User: The target is an inhibitor I9 domain-containing protein from Leotiomycetes, possibly a single domain of it: MPEFIVAVKSGLSEEEYSKAQTHAKEKGGRIVSAFDRTGIMPGFVVDFPADSVSTLESGPHVESVEPNGEMRKQ

The starting binder is a nanobody: QVQLQESGGGLVQPGGSLRLSCTASESNPNIQYMGWYRQISGKERELVARIRVKDGRTDYSDSVKGRFTITRDNTKNTVYLQMNSLKRGDTAVYYCNAAFLYGREVDDIWGQGTQVTVSS

Predicted structure:
Amino acid sequence: MPEFIVAVKSGLSEEEYSKAQTHAKEKGGRIVSAFDRTGIMPGFVVDFPADSVSTLESGPHVESVEPNGEMRKQ
Amino acid sequence: QVQLQESGGGLVQPGGSLRLSCTASESNPNIQYMGWYRQISGKERELVARIRVKDGRTDYSDSVKGRFTITRDNTKNTVYLQMNSLKRGDTAVYYCNAAFLYGREVDDIWGQGTQVTVSS
Repeated sequence: MPEFIVAVKSGLSEEEYSKAQTHAKEKGGRIVSAFDRTGIMPGFVVDFPADSVSTLESGPHVESVEPNGEMRKQ
Repeated sequence: QVQLQESGGGLVQPGGSLRLSCTASESNPNIQYMGWYRQISGKERELVARIRVKDGRTDYSDSVKGRFTITRDNTKNTVYLQMNSLKRGDTAVYYCNAAFLYGREVDDIWGQGTQVTVSS
């Protein structure tokens, strides 16, 4: 299953940050890693079906969804 | 190993301008964002501005919108923060930051910080 980098808005509370991740999980994704909420690049990496990327993009507080660069190496 | 070198801080009068620079020691394709934080004395460090390396998209804190501009020169691995219409409340230590994505982890590097003092 491909990995996607989900970028979220900066300045989110812990609750708001959790909601973005929970949405992805509820839609069938698996959170692989999560970044520092207070960092310059808040967000997370999620396993998700490639044909359903729009579902991730519609998540709360989500700014962008991009394929994880490692998935392009092989 | 990438290091960040900052310059441009100093003392300036209210209404004045400064331009901060931050240069990465080498080109690195894993850098995703570069930007600036500041720490006002007695407060938590806050994001001031960031720029996405891939496409140049910028984001600013509400407190600096319209006054500060972040730009990037990809040929020099350098980001700039143009600070105009400075106020006493902008007095802070400004830190350059770069975020790297290695596989599934974000790793940050920080500059040493440069003092900006707005005082008459």

How does it sit on the target?

Advisor: All structures and binding effects here are computed, not measured in a laboratory. Numbering runs sequentially along each chain, without an antibody scheme.

The binder's Y33, Y37, L47, R50 and N97 gather around I40 in a target loop, while its Q32 and Y33 meet the neighbouring M41. In CDR2, R50 and R57 form salt bridges with target E63, and K54 with target E66. In CDR3, L101 and V106 rest against target F35, and R104 pairs with target E3.

User: In the model, do Y33->F, R50->S and D108->N together tighten or loosen the complex?

Advisor: Neither; the modelled complex is about as tight, so the starting design remains the parent sequence, the best so far. F33 keeps tyrosine's contacts with target I40 and M41. S50 still touches target I40 but loses arginine's hydrogen bond to that backbone and its salt bridge to target E63, suggesting that neither is essential here.

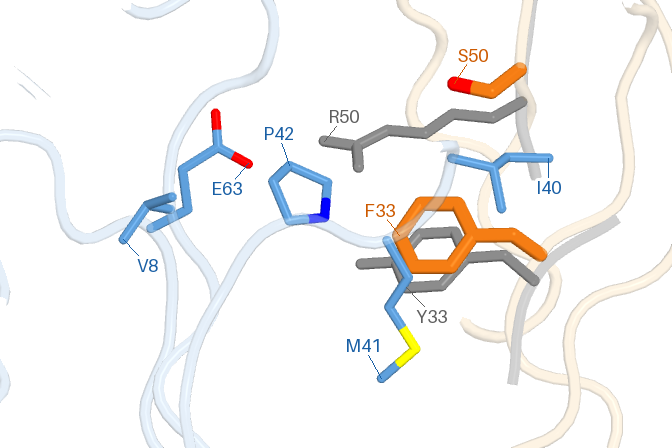
R50->S and Y33->F near target I40, M41 and E63, with old side chains gray, new ones orange and target residues blue. Only one of the repeated predictions is pictured each time, with dashes for its possible hydrogen bonds; the text goes by what most predictions agree on, which may be fewer bonds.

User: Do R50->K and K54->T reduce the binder's affinity?

Advisor: No, predicted affinity increases, and this mutant becomes the parent sequence. K50 keeps the hydrogen bond to the target's I40 backbone and trades the E63 salt bridge for a hydrogen bond to target S10. T54 gives up the bridge to target E66, and binder L47 leaves target I40. Lysine's smaller charged tip may fit better beside target S10, but neither edit is tested alone.

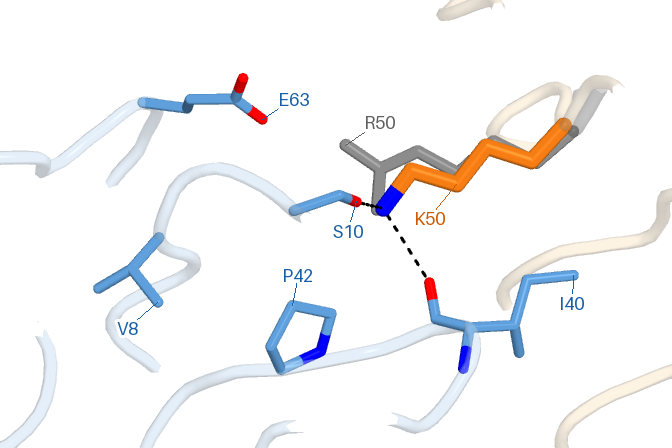
R50->K with target S10, I40, P42 and E63.

User: With N28->D, D55->N and G103->R, would the complex be more or less stable?

Advisor: Less stable, by prediction, so the parent sequence stays. Binder N28 and D55 have no lasting target contacts, while the G103 backbone hydrogen-bonds to target N68. The mutant cannot be placed reliably, leaving the cause open.

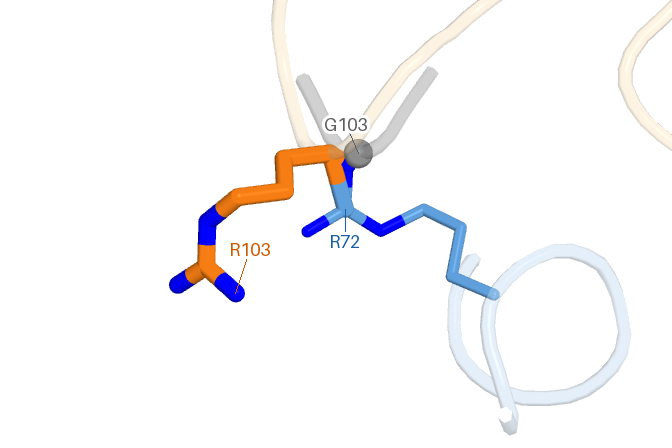
G103->R with target R72.

User: Is complex formation favoured or disfavoured by R104->E and D108->Y?

Advisor: Strongly favoured in the model, and both edits carry forward. Where D108 makes no steady contact, Y108 lies against target D36 and I40, and binder A99 now meets target M41. E104 retains the contacts with target V32 and V45 and the backbone hydrogen bond to target S33, but faces target E3 with a like charge in place of a salt bridge. The added aromatic surface may outweigh that repulsion, although the two edits' effects cannot be separated.

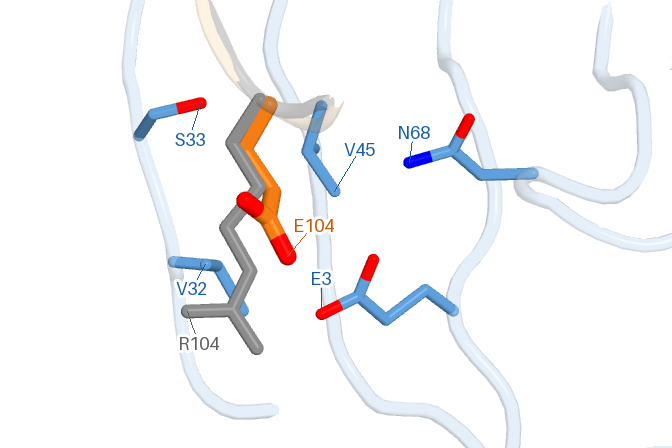
R104->E with target E3, V32, S33 and V45.

User: What is the binding consequence of D59->T with G103->R?

Advisor: Decline, as predicted binding weakens, so neither is kept. T59 removes a negative charge near target E63, R103 preserves the backbone bond to target N68, and binder Y108 adds contact with target G39. These contacts do not explain the loss.

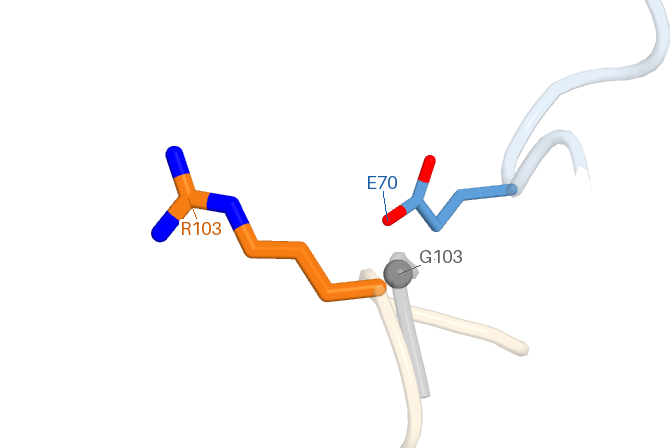
G103->R with target E70.

User: Do Y33->F and V106->F tighten or loosen the modelled complex?

Advisor: They loosen the modelled complex greatly and are dropped. In the parent sequence, Y33 touches target I40 and M41, and V106 sits against target F35 and M41; the mutant has no dependable placement. Since F33 is tolerated in the first mutant, crowding by the larger F106 is a plausible but unproven cause.

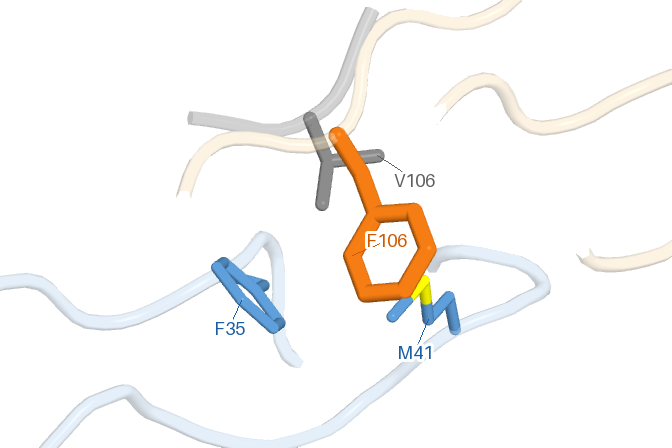
V106->F laid onto the parent sequence's pose, beside target F35 and M41.

User: On the current parent sequence, do N28->D, D55->N and G103->R reduce affinity?

Advisor: No, predicted affinity seems steady this time, and the parent sequence stands. D28 grazes target Q74, N55 finds no steady partner, and R103 keeps the backbone bond to target N68. Binder T54 gains a hydrogen bond to target E66 without evident net benefit.

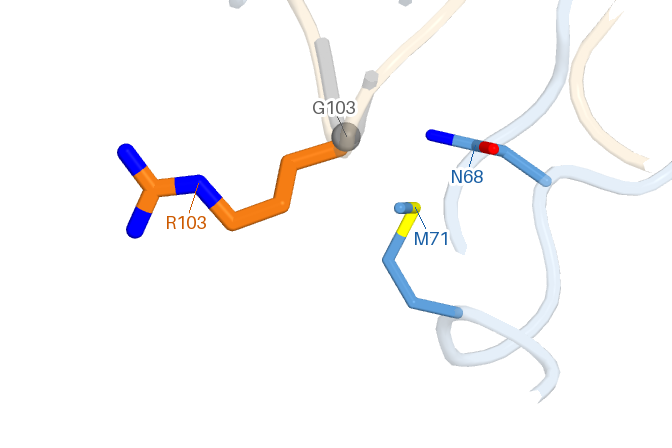
G103->R with target N68 and M71.

User: If K50->W, G103->L and V106->L went in, would the complex be more or less stable?

Advisor: Much less stable in the prediction, so none is adopted. The edits alter residues that meet target S10 and I40, N68, and F35 and M41, respectively. Tryptophan may be too bulky for lysine's place, but the mutant yields no trustworthy structure to check this against.

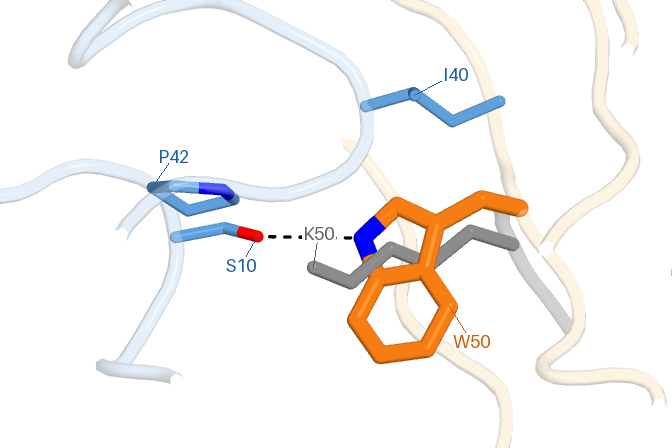
K50->W with target S10, I40 and P42.

User: Do R57->H, D59->Q and E104->Y favour or disfavour complex formation?

Advisor: They strongly disfavour it in the model, and the parent sequence stays. H57, like arginine, only brushes target E63. Q59 and Y104 remove like charges near target E63 and E3, and Y104 keeps the contacts with target V32, S33 and V45 while losing that with E3. Little here accounts for so large a drop, but relieving apparent repulsion clearly guarantees nothing.

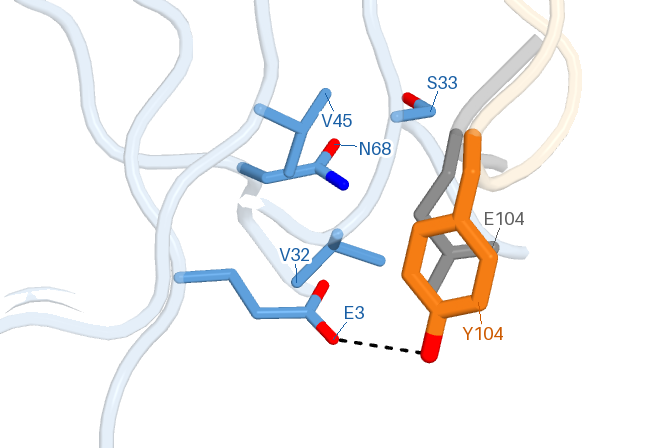
E104->Y with target E3, V32, S33 and V45.

User: Describe the effect of I31->L, M34->I and D55->N on binding.

Advisor: Improvement, by prediction, making this the parent sequence. Binder position 31 still lacks a steady contact, 34 still only skims target I40, and N55 now lightly touches target S64 and E66. Binder T54 gains a hydrogen bond to target E66, while R52 loses its bond to target S64 and Y108 its contact with target D36. The benefit may come indirectly, from how the binder's loops settle.

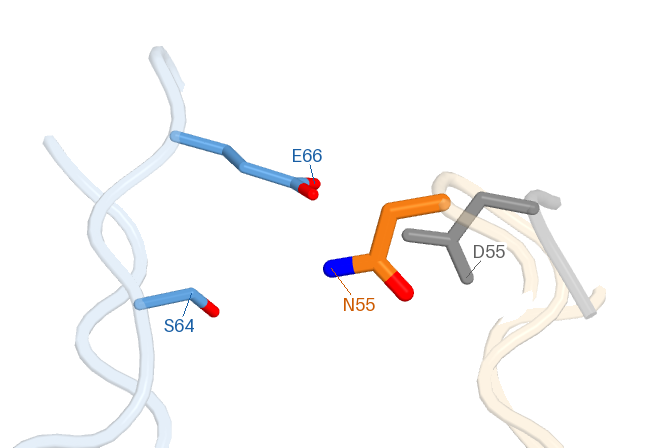
D55->N with target S64 and E66.

User: Do N28->D and G103->R tighten or loosen this complex?

Advisor: Neither; computed binding is about the same, and they are left out. Binder position 28 has no steady partner either way. R103 keeps the backbone bond to target N68 but loses one that glycine now makes with the backbone of target M71.

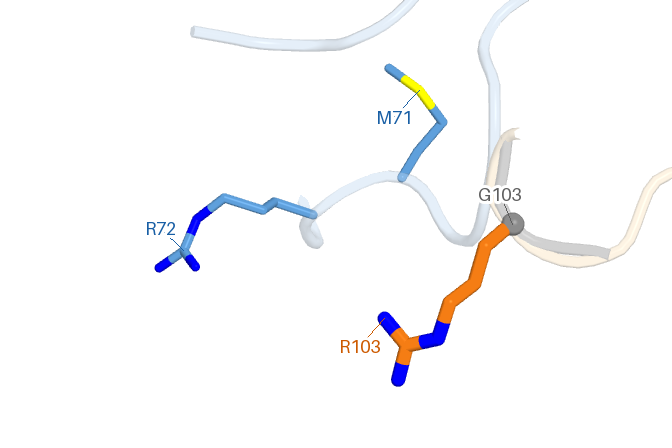
G103->R with target M71 and R72.

User: Do Y33->T and R52->Y reduce affinity?

Advisor: Yes, predicted affinity decreases, so the parent sequence holds. Y52 exchanges arginine's salt bridge with target E66 for contact with target A7. T33 still meets target I40 and M41, but binder V106 loses touch with M41. Losing the charge pair or the ring at 33 could be responsible, despite a new hydrogen bond from binder N55 to target E66.

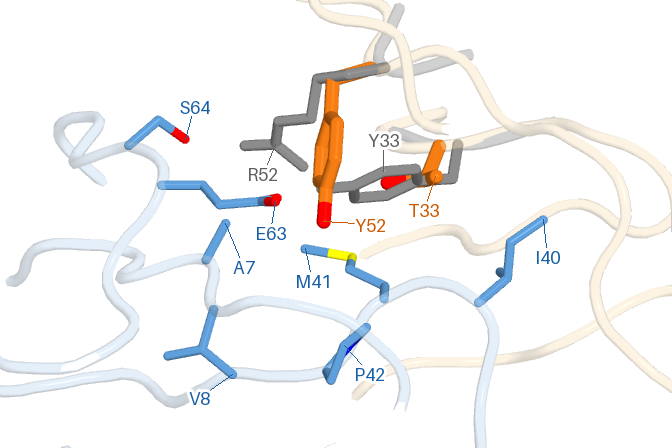
R52->Y and Y33->T with target A7, I40, M41 and S64.

User: Would Y33->H, R52->Y and D59->E make the complex more or less stable?

Advisor: Far less stable, the model predicts, and they are discarded. No reliable arrangement emerges. Plausibly, removing R52's bridge to target E66 while keeping an acid near target E63 suits this acidic patch poorly, and polar histidine may be a poorer partner for target I40 and M41.

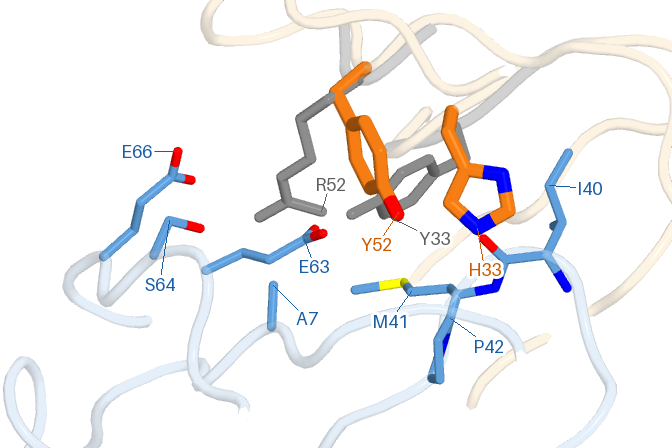
R52->Y and Y33->H laid onto the parent sequence's pose, near target I40, M41, E63 and E66.

User: Is complex formation now favoured or disfavoured by D59->T and G103->R?

Advisor: Neither; predicted formation is about unaffected, and the parent sequence remains. T59 removes the like charge near target E63 and grazes target S10, while R103 keeps the bond to target N68 and loses that to M71. The same pair fares worse earlier, so its effect appears to depend on the surrounding sequence.

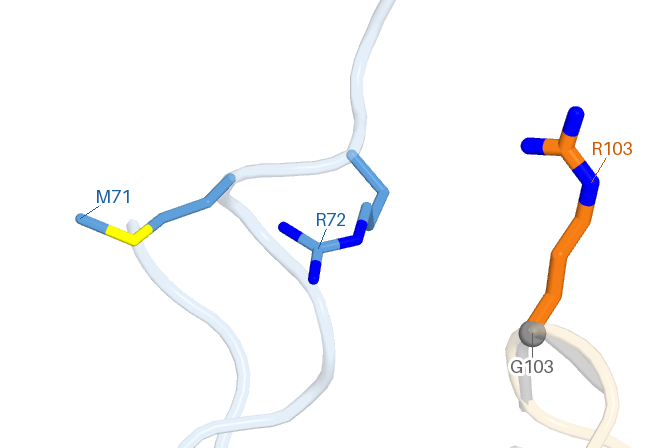
G103->R beside target M71 and R72.

User: What follows for binding from K50->H and R57->S?

Advisor: Decline, in the model, so neither carries forward. H50 keeps the hydrogen bonds to target S10 and I40 and adds contact with target P42, whereas S57 loses the salt bridge to target E63. Binder L47 regains target I40, and E104 leaves target V45. Removing two positive charges near an acidic patch may be the cost.

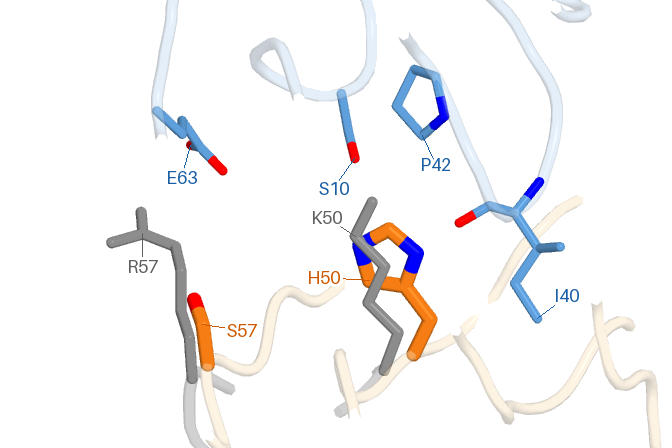
K50->H and R57->S with target S10, I40, P42 and E63.

User: Do I34->R, G35->E and L101->H tighten or loosen the complex?

Advisor: They are predicted to loosen it sharply and are not kept. Binder I34 and G35 hardly reach target I40, while L101 rests on target I5 and F35. The mutant's position is uncertain, but the new charges could disturb the nanobody's fold, and histidine may suit that hydrophobic patch poorly.

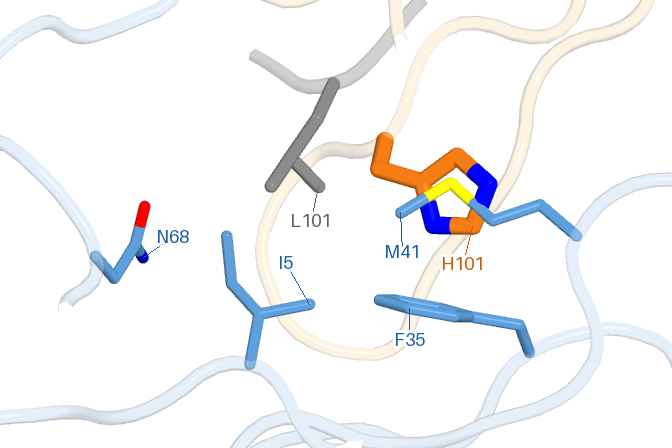
L101->H laid onto the parent sequence's pose, near target I5, F35, M41 and N68.

User: Do E104->R and Y108->D reduce affinity?

Advisor: Yes, predicted affinity falls steeply, and the parent sequence stays. R104 restores the salt bridge to target E3 but loses contact with target V45 and the bridge that glutamate now makes to target R72. D108 lets go of target I40, and binder A99 of target M41. This reversal supports the value of E104 and Y108 as a pair, without dividing the credit.

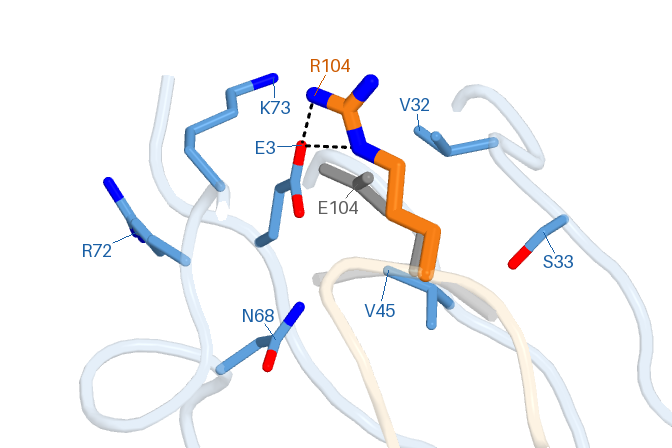
E104->R with target E3, V32, V45 and R72.

User: Which design is best overall, and what does this target want from a binder?

Advisor: The best carries I31->L, M34->I, R50->K, K54->T, D55->N, R104->E and D108->Y. It has a confidently modelled interface and is predicted to bind far better than the start.

Its sequence is: QVQLQESGGGLVQPGGSLRLSCTASESNPNLQYIGWYRQISGKERELVAKIRVTNGRTDYSDSVKGRFTITRDNTKNTVYLQMNSLKRGDTAVYYCNAAFLYGEEVDYIWGQGTQVTVSS

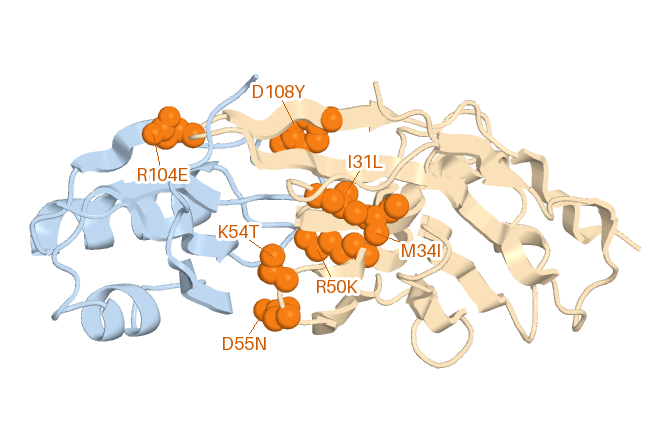
The final complex, with the target pale blue, the binder pale orange and side chains that differ from the start as orange spheres.

The predictions favour enclosing target I40 and M41 with aromatic side chains at binder positions 33, 37 and 108, and covering target F35 with aliphatic ones, L101 and V106. In CDR2 they favour positive charge: K50 hydrogen-bonds to target S10 and the I40 backbone, while R52 and R57 pair with target E66 and E63. In CDR3, the backbone at 103 and 104 bonds to target N68, M71 and S33, and the acidic E104 and E105 pair with target R72 and K73.

They disfavour mutants that enlarge V106, put rings at 50, strip the CDR2 arginines, replace E104, or combine charges at 34 and 35 with a polar residue at 101. Arginine at 103 never features in a gain. Every mutant combines edits, so these single-position preferences remain inferences.